A nanobody against a SnoaL-like protein, one mutant at a time

The target was a SnoaL-like domain-containing protein from Actinomycetes.

Target sequence: MTAQTRETVQAYHRARFDGDVTAAAAELAGTFTFRSPLIESADTRGHLDGLAAFVGIVTGVDLISELYGETEATLVYDVHTATPVGTQHTAEHFRLRDGKIEAITLIFDATRWHPLMAAVQR

Starting nanobody, numbered sequentially along the chain: QLQLVESGGGLVQAGGSLRLSCTASGSSIGMGWFRQGPGKEREFVASIFSIDGSTYYADSVKGRFTISRDNAKNTLYLQMNSLKSEDTAVYYCAALYFDSGGYLYNHWGKGTRVTVSS

The predicted pose of the binder on its target:
Amino acid sequence: MTAQTRETVQAYHRARFDGDVTAAAAELAGTFTFRSPLIESADTRGHLDGLAAFVGIVTGVDLISELYGETEATLVYDVHTATPVGTQHTAEHFRLRDGKIEAITLIFDATRWHPLMAAVQR
Amino acid sequence: QLQLVESGGGLVQAGGSLRLSCTASGSSIGMGWFRQGPGKEREFVASIFSIDGSTYYADSVKGRFTISRDNAKNTLYLQMNSLKSEDTAVYYCAALYFDSGGYLYNHWGKGTRVTVSS
Repeated sequence: MTAQTRETVQAYHRARFDGDVTAAAAELAGTFTFRSPLIESADTRGHLDGLAAFVGIVTGVDLISELYGETEATLVYDVHTATPVGTQHTAEHFRLRDGKIEAITLIFDATRWHPLMAAVQR
Repeated sequence: QLQLVESGGGLVQAGGSLRLSCTASGSSIGMGWFRQGPGKEREFVASIFSIDGSTYYADSVKGRFTISRDNAKNTLYLQMNSLKSEDTAVYYCAALYFDSGGYLYNHWGKGTRVTVSS
């Protein structure tokens, strides 16, 4: 049902940007995978570690669009960060199975992240 | 491995000042201060980034707190002025970096307690 997909994705979105990574994790399937312009493929542990670090530097989120299907969803939003990256314009695609998020694909311009990554210690 | 050691916390009256210090054993792309008040979630306070020296502040502390870094001593500072009871919290030093797989990670210090009495 599209309503179940909307409820799951909205719960995940609220929880993660409220800083409740445990509640966000509860919406993920056991087979969960994640990718972004910075991460080719990650399991749940890799994603949650990165999420915890990322949401700590978020100063605001402006939701622009949300679209829900039976087993997929897309959110478009701006994430404001306390970093030299500034605002990240983000599209996020969700695939669901049995009412849980099975896969997330993030889409954003990684250009501003690369200098920060190049300055990585050791 | 990055090690972070905080100091400078204590009890202070409202309107007073404190300076927190955090000595790091390594380097990172940026460092910052976070705090957790009683019964509240950890929140961002301030950050500073090595690539350009840029600084960022939570709205609740702008104009009152100043983040700075002494690169020679590899020490992060938070000067807290005009303290309010709402600033009572455990303050954590944090360092931000990317690992070889592209994952963003935080390292956290153990925290230093700041109590602002009215």

Every structure and every verdict on binding below came from a computer prediction, and none was measured.

The first mutant of the starting parent was Ser27Gly/Tyr56Phe. Binder Ser27 had no steady contact, while Tyr56 lay against the target's Ala82, Thr83 and Pro84 loop and hydrogen-bonded to the Thr83 backbone. Predicted binding was essentially unchanged, and the parent was kept. Phe56 covered the same loop without the hydrogen bond, and Gly27 grazed target Gln121. This suggested that the ring at position 56 mattered more than its hydroxyl.

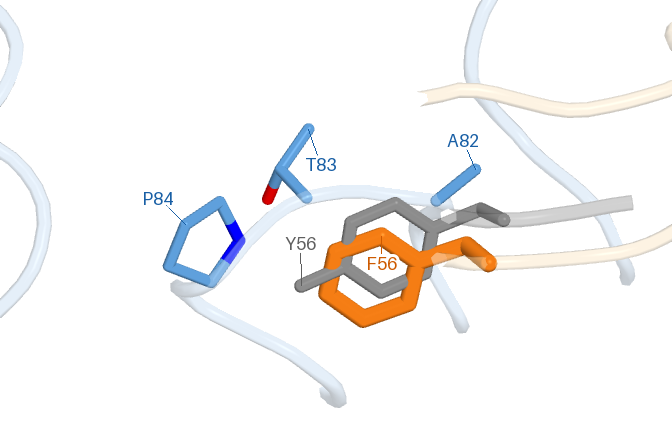
Tyr56Phe, with the old side chain in gray, the new one in orange, and target Ala82, Thr83 and Pro84 in blue. Here and below, any dashes link polar atoms that lie close in one sampled model; a bond that most other predictions lack is treated as absent in the text.

Ile29Met/Phe49His changed an isoleucine that rested on target Leu116, Ala119 and Val120, and a phenylalanine that rested on target Thr83 and Pro84. Predicted affinity decreased sharply, and the mutant could not be placed reliably on the target. A more flexible methionine or a more polar histidine may have suited these largely nonpolar patches poorly, but their effects could not be separated.

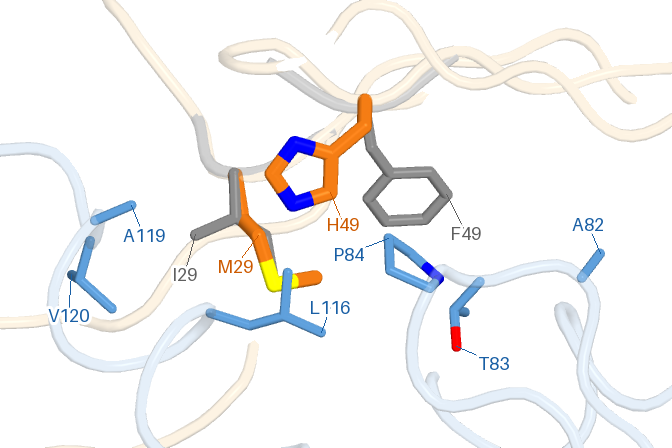
Phe49His and Ile29Met, laid onto the parent's pose, with target Ala82, Thr83, Pro84, Leu116, Ala119 and Val120.

Ser50Trp replaced a serine that had no consistent contact with the target. Predicted binding improved greatly, and this mutant became the parent. Trp50 lay against Gln121 in the target's C-terminal tail, and binder Ser28 gained a backbone-to-backbone hydrogen bond with that same residue. Binder Ile29 also reached target Met117, and binder Phe49 reached target Leu116. The broad indole ring probably gave the tail a surface to settle on, which a serine was too small to offer.

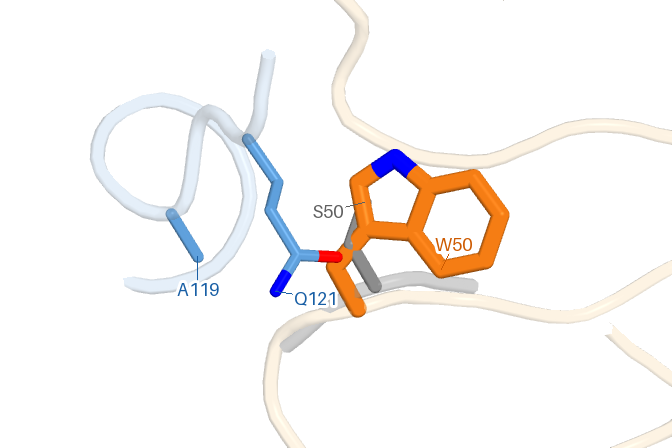
Ser50Trp with target Ala119 and Gln121.

Ser54Val altered a serine that only brushed target Pro84. The result was a large decrease in predicted affinity. Val54 made no steady contact, and a hydrogen bond from binder Arg69 to the backbone of target Arg122 was lost. The local contacts did little to explain so large an effect, though a branched, nonpolar side chain may have disturbed the shape of this binder loop.

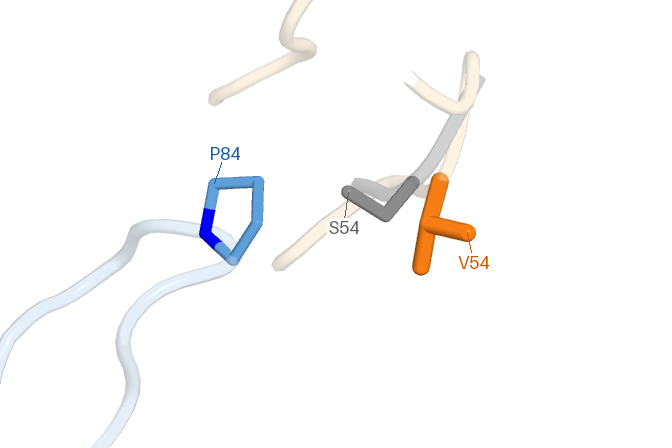
Ser54Val with target Pro84.

Gly102Val added a side chain where the binder made glancing contact with target Leu38, Ile39 and Met117. Predicted binding was strongly reduced. Val102 sat against target Gly50 and binder Phe98 picked up target Leu38, but binder Ile51 lost target Pro84 and binder Leu104 lost target Phe54. Such scattered effects suggested that the nanobody had shifted, perhaps because the parent's fit depended on glycine's small size or backbone freedom.

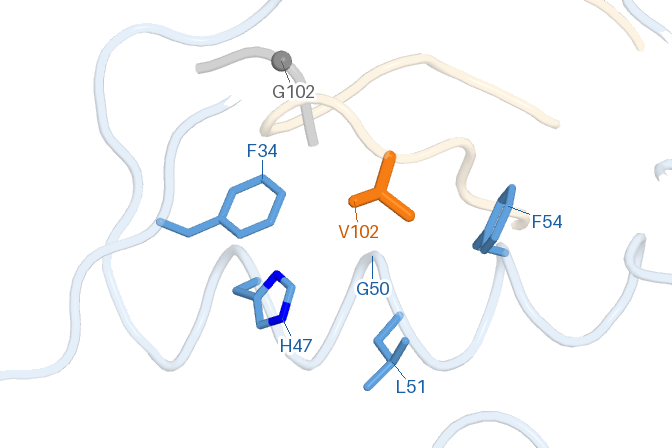
Gly102Val, with the parent laid onto the mutant's pose, among target Phe34, His47, Gly50, Leu51 and Phe54.

In Leu96Asp, the residue replaced was a leucine that leaned on Ile57 in a target helix. Predicted affinity fell steeply, and no trustworthy pose emerged. A likely reason was the cost of stripping water from a charged carboxylate next to a hydrocarbon side chain that could give it no hydrogen bond in return.

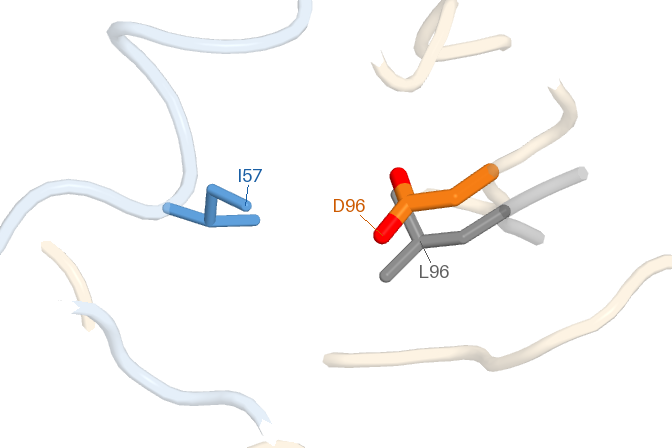
Leu96Asp with target Ile57.

Next came Ser27Thr/Tyr56Thr. In this parent, Ser27 skimmed target Val120, Gln121 and Arg122, while Tyr56 still covered the target's Ala82 to Pro84 loop and bonded to its backbone. Predicted binding was much reduced, with no dependable model of the complex. Since phenylalanine had been tolerated at position 56, loss of the aromatic ring was a plausible cause, although Thr27 may have contributed.

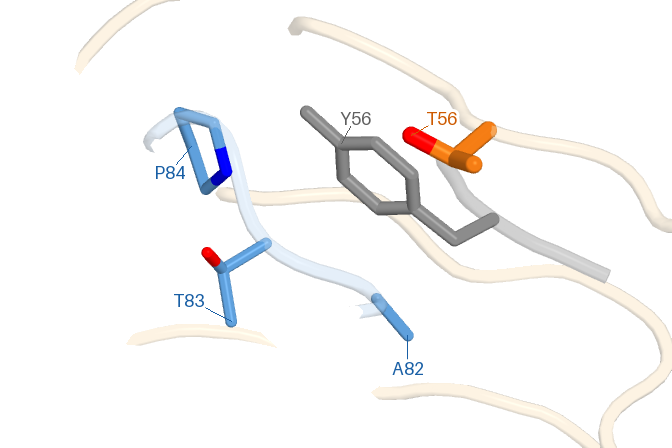
Tyr56Thr with target Ala82, Thr83 and Pro84.

Ile51Trp/Ser54Thr changed an isoleucine nestled among target Pro84, Pro115, Leu116 and Ala119, along with the serine at the edge of Pro84. Predicted affinity decreased greatly, and the binding pose was uncertain. Tryptophan may have been too large for the space that isoleucine filled. However, threonine is branched like the valine that had fared badly at position 54, so either change could have been responsible.

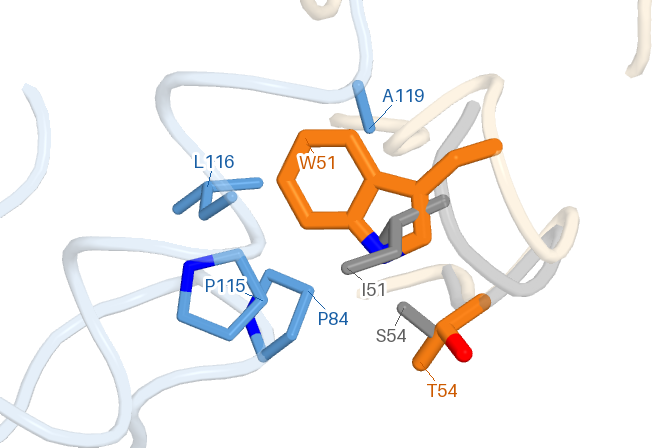
Ile51Trp and Ser54Thr, laid onto the parent's pose, with target Pro84, Pro115, Leu116 and Ala119.

Leu96Tyr/Gly101Ile involved the leucine on target Ile57 and a glycine in faint contact with target Leu38 and Ile39. Predicted binding was reduced. Both new residues kept their predecessors' partners, while binder Ile29 traded target Met117 for Val120. The extra bulk found nothing new to touch and may have nudged the rest of the interface out of place.

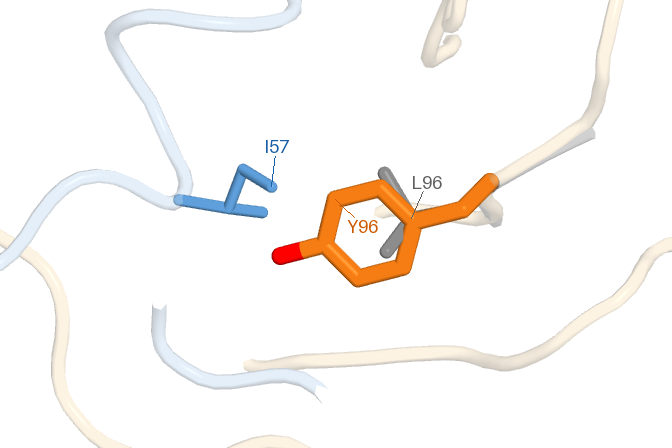
Leu96Tyr with target Ile57.

Asn106Asp put a negative charge on a residue that rested against target Ala53. Predicted affinity stayed about level, so the Ser50Trp design remained the parent. Asp106 kept the contact, although binder Ile29 lost target Met117 and binder Arg69 lost its bond to target Arg122. Aspartate is close to asparagine in shape, and this position was probably exposed enough to accept a charge.

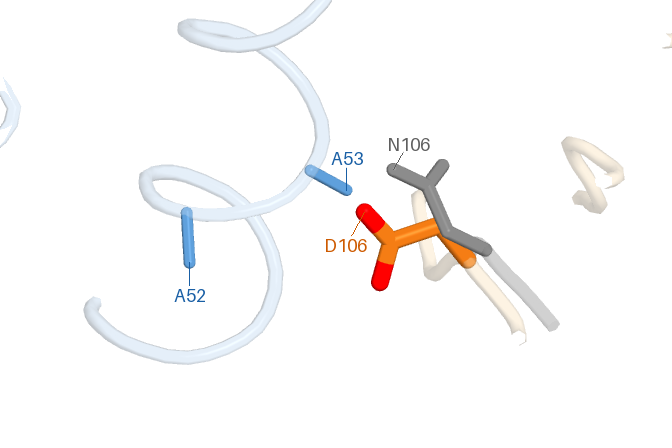
Asn106Asp with target Ala52 and Ala53.

Ser27Thr/Trp50Leu changed two residues facing the target's tail, the serine that skimmed Val120 to Arg122 and the tryptophan against Gln121. A large drop in predicted affinity followed. Thr27 grazed only target Val120, and Leu50 had no steady partner. The contacts that binder Ser28, Ile29 and Phe49 had gained alongside Trp50 all disappeared. That reversal pointed to leucine being too small to support the tail, though a share for Thr27 could not be excluded.

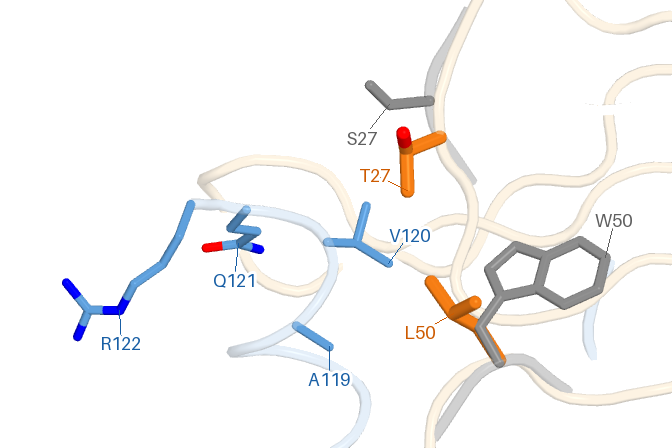
Ser27Thr and Trp50Leu with target Ala119, Val120, Gln121 and Arg122.

Ser54Glu/Gly101Val replaced two residues with only light contacts, the serine near target Pro84 and the glycine near target Leu38 and Ile39. Predicted affinity decreased. Glu54 had no steady contact, and Val101 just reached target Leu38. These small differences left the result unexplained, although both binder loops may have favored small residues at these spots.

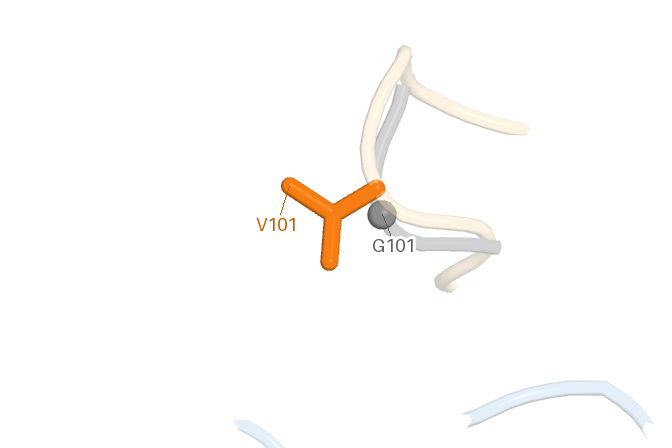
Gly101Val, with no target residue near enough to be drawn.

In Phe49Trp/Tyr105Leu, the outgoing phenylalanine touched target Ala82, Thr83, Pro84 and Leu116, and the tyrosine by now only grazed target Ala53. Predicted binding improved, and both changes were carried into a new parent. Trp49 kept the old packing and added a hydrogen bond to the backbone of target Ala82, something an indole NH can do and a phenyl ring cannot. Leu105 settled against target Asp49, while binder Ile29 gained target Val120 and binder Tyr103 gained target Gly50. Either change, or both, could have supplied the benefit.

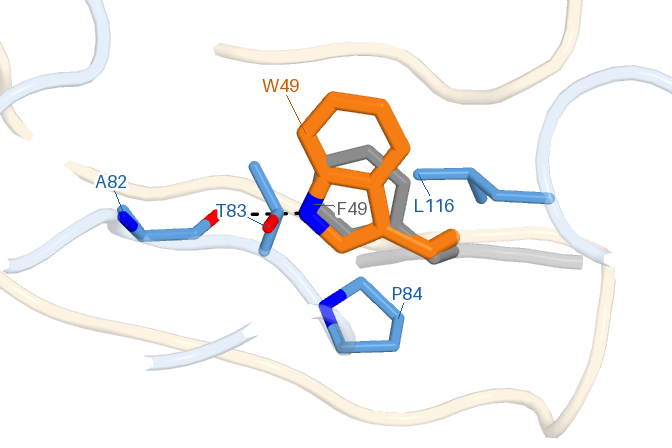
Phe49Trp with target Ala82, Thr83, Pro84 and Leu116.

Ser47Asp/Phe98Leu changed a serine hydrogen-bonded to the backbone of target Ala82 and a phenylalanine lying on target Trp113 and Met117. Predicted affinity decreased sharply. Asp47 still touched Ala82 but made no hydrogen bond, perhaps because a carboxylate cannot donate one. Leu98 met target Leu116, Met117 and Val120 but not Trp113. Binder Ser28 and Trp50 also lost target Gln121, and binder Ile29 exchanged target Met117 for Ala119, so both changes plausibly did harm.

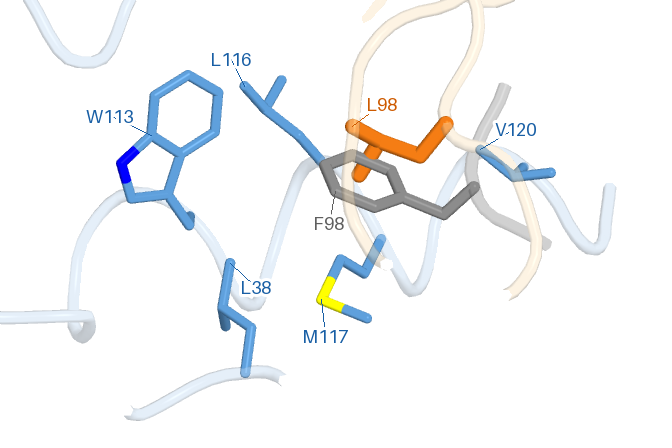
Phe98Leu with target Leu38, Trp113, Leu116, Met117 and Val120.

Gly26Glu/Leu104Arg placed charges at a glycine that brushed target Gln121 and Arg122 and a leucine seated on target Phe54 and Ile57. Predicted binding was greatly reduced. Glu26 found no steady partner, and Arg104 merely skimmed target Ala53. Binder Tyr103 picked up target Phe54, but binder Ser28 and Trp50 again let go of target Gln121. Arginine was probably a poor match for the hydrophobic helix face, and the glutamate may have unsettled the tail.

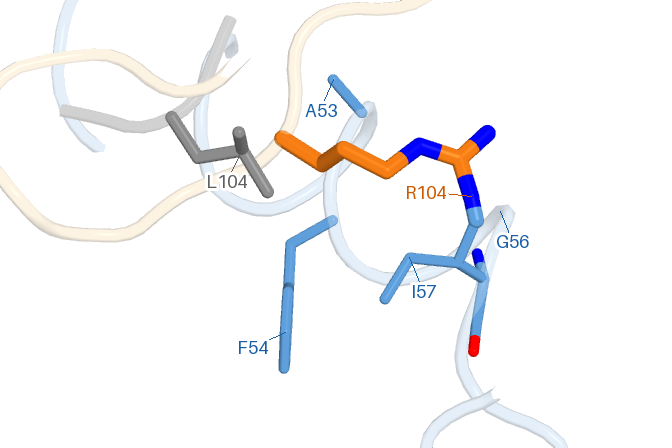
Leu104Arg with target Ala53, Phe54, Gly56 and Ile57.

Tyr103Gln/Asn106Ala replaced a tyrosine that spread over target Ile39, Ala42, Gly46, His47 and Gly50 and bonded to the His47 backbone, together with the asparagine on target Ala53. Predicted affinity increased, making this the parent. Gln103 touched target Ile39 and Gly50 and hydrogen-bonded to the Gly46 backbone, while Ala106 scarcely reached Ala53. A slimmer side chain that still bonded to the helix may have fitted more comfortably, but the contacts offered no clear explanation, and neither change was tested alone.

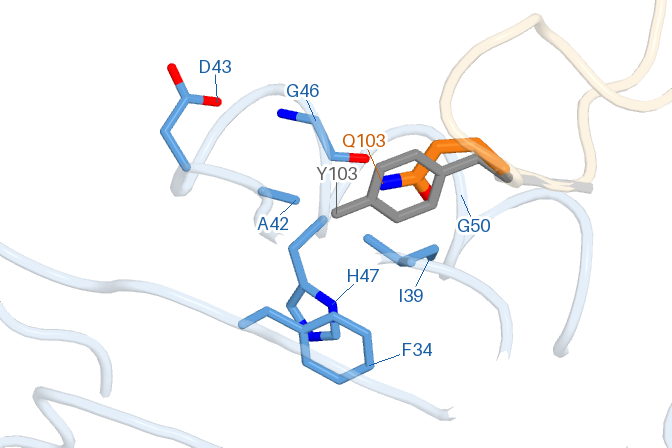
Tyr103Gln with nearby target residues, including Ile39, Ala42, Gly46, His47 and Gly50.

Trp50Pro/Tyr56Val exchanged the tryptophan on target Gln121 and the tyrosine on the target's Ala82 to Pro84 loop. Predicted binding was heavily reduced, and the parent stayed. Pro50 made no steady contact, and Val56 reached only target Ala82. Binder Ser28, Ile29 and Trp49 lost target Gln121, Met117 and Leu116, respectively. As in earlier mutants at these positions, smaller side chains seemed unable to stand in for the rings.

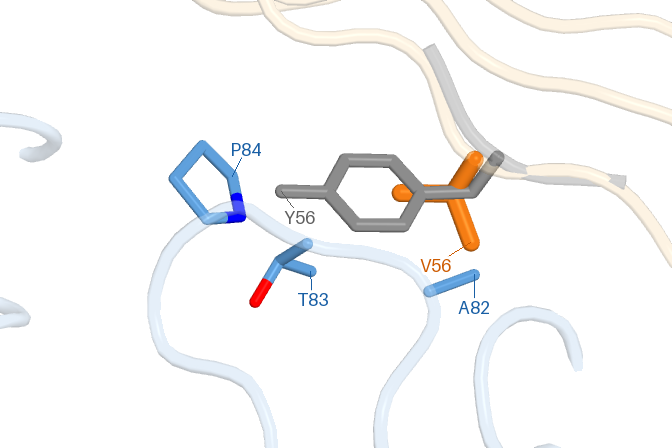
Tyr56Val with target Ala82, Thr83 and Pro84.

The best design overall carried Phe49Trp/Ser50Trp/Tyr103Gln/Tyr105Leu/Asn106Ala. Its predicted binding was far better than that of the starting nanobody, and its interface was modelled with confidence.

Final sequence: QLQLVESGGGLVQAGGSLRLSCTASGSSIGMGWFRQGPGKEREFVASIWWIDGSTYYADSVKGRFTISRDNAKNTLYLQMNSLKSEDTAVYYCAALYFDSGGQLLAHWGKGTRVTVSS

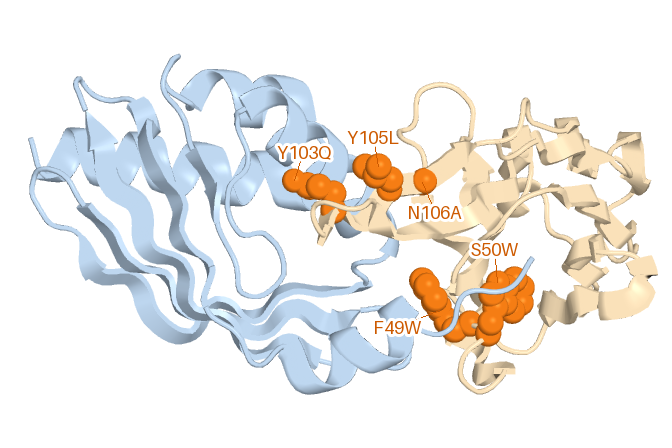
The final complex, with the target in pale blue, the nanobody in pale orange, and the side chains that differ from the start as orange spheres.

Taken together, the predictions favored a binder that covered three parts of this target with mostly nonpolar side chains and hydrogen bonds to the backbone. At the target's C-terminal helix and tail, they favored tryptophan at binder position 50, the only change shown to improve predicted binding by itself. Binder Ile29, Ile51 and Phe98 supplied the surrounding hydrophobic packing, while the Ser28 backbone and Arg69 bonded to target Gln121. At the target's Ala82 to Pro84 loop, they favored large aromatic rings, with tryptophan at binder position 49 and tyrosine or phenylalanine at 56, beside a hydrogen-bonding Ser47. Along the target helix from Gly46 to Ile57, they favored leucines at binder positions 96 and 104, with Gln103 and Leu105 each arriving as half of an improved pair. Position 106 was permissive.

The predictions argued against charges at binder positions 96 and 104, against giving up the rings at 50 and 56, and against enlarging Ser54 or Gly102. Bulk at 51 or 101, methionine at 29, aspartate at 47, histidine at 49 and leucine at 98 also looked unfavorable, though those warnings, like the ones for 56 and 104, rested on paired changes.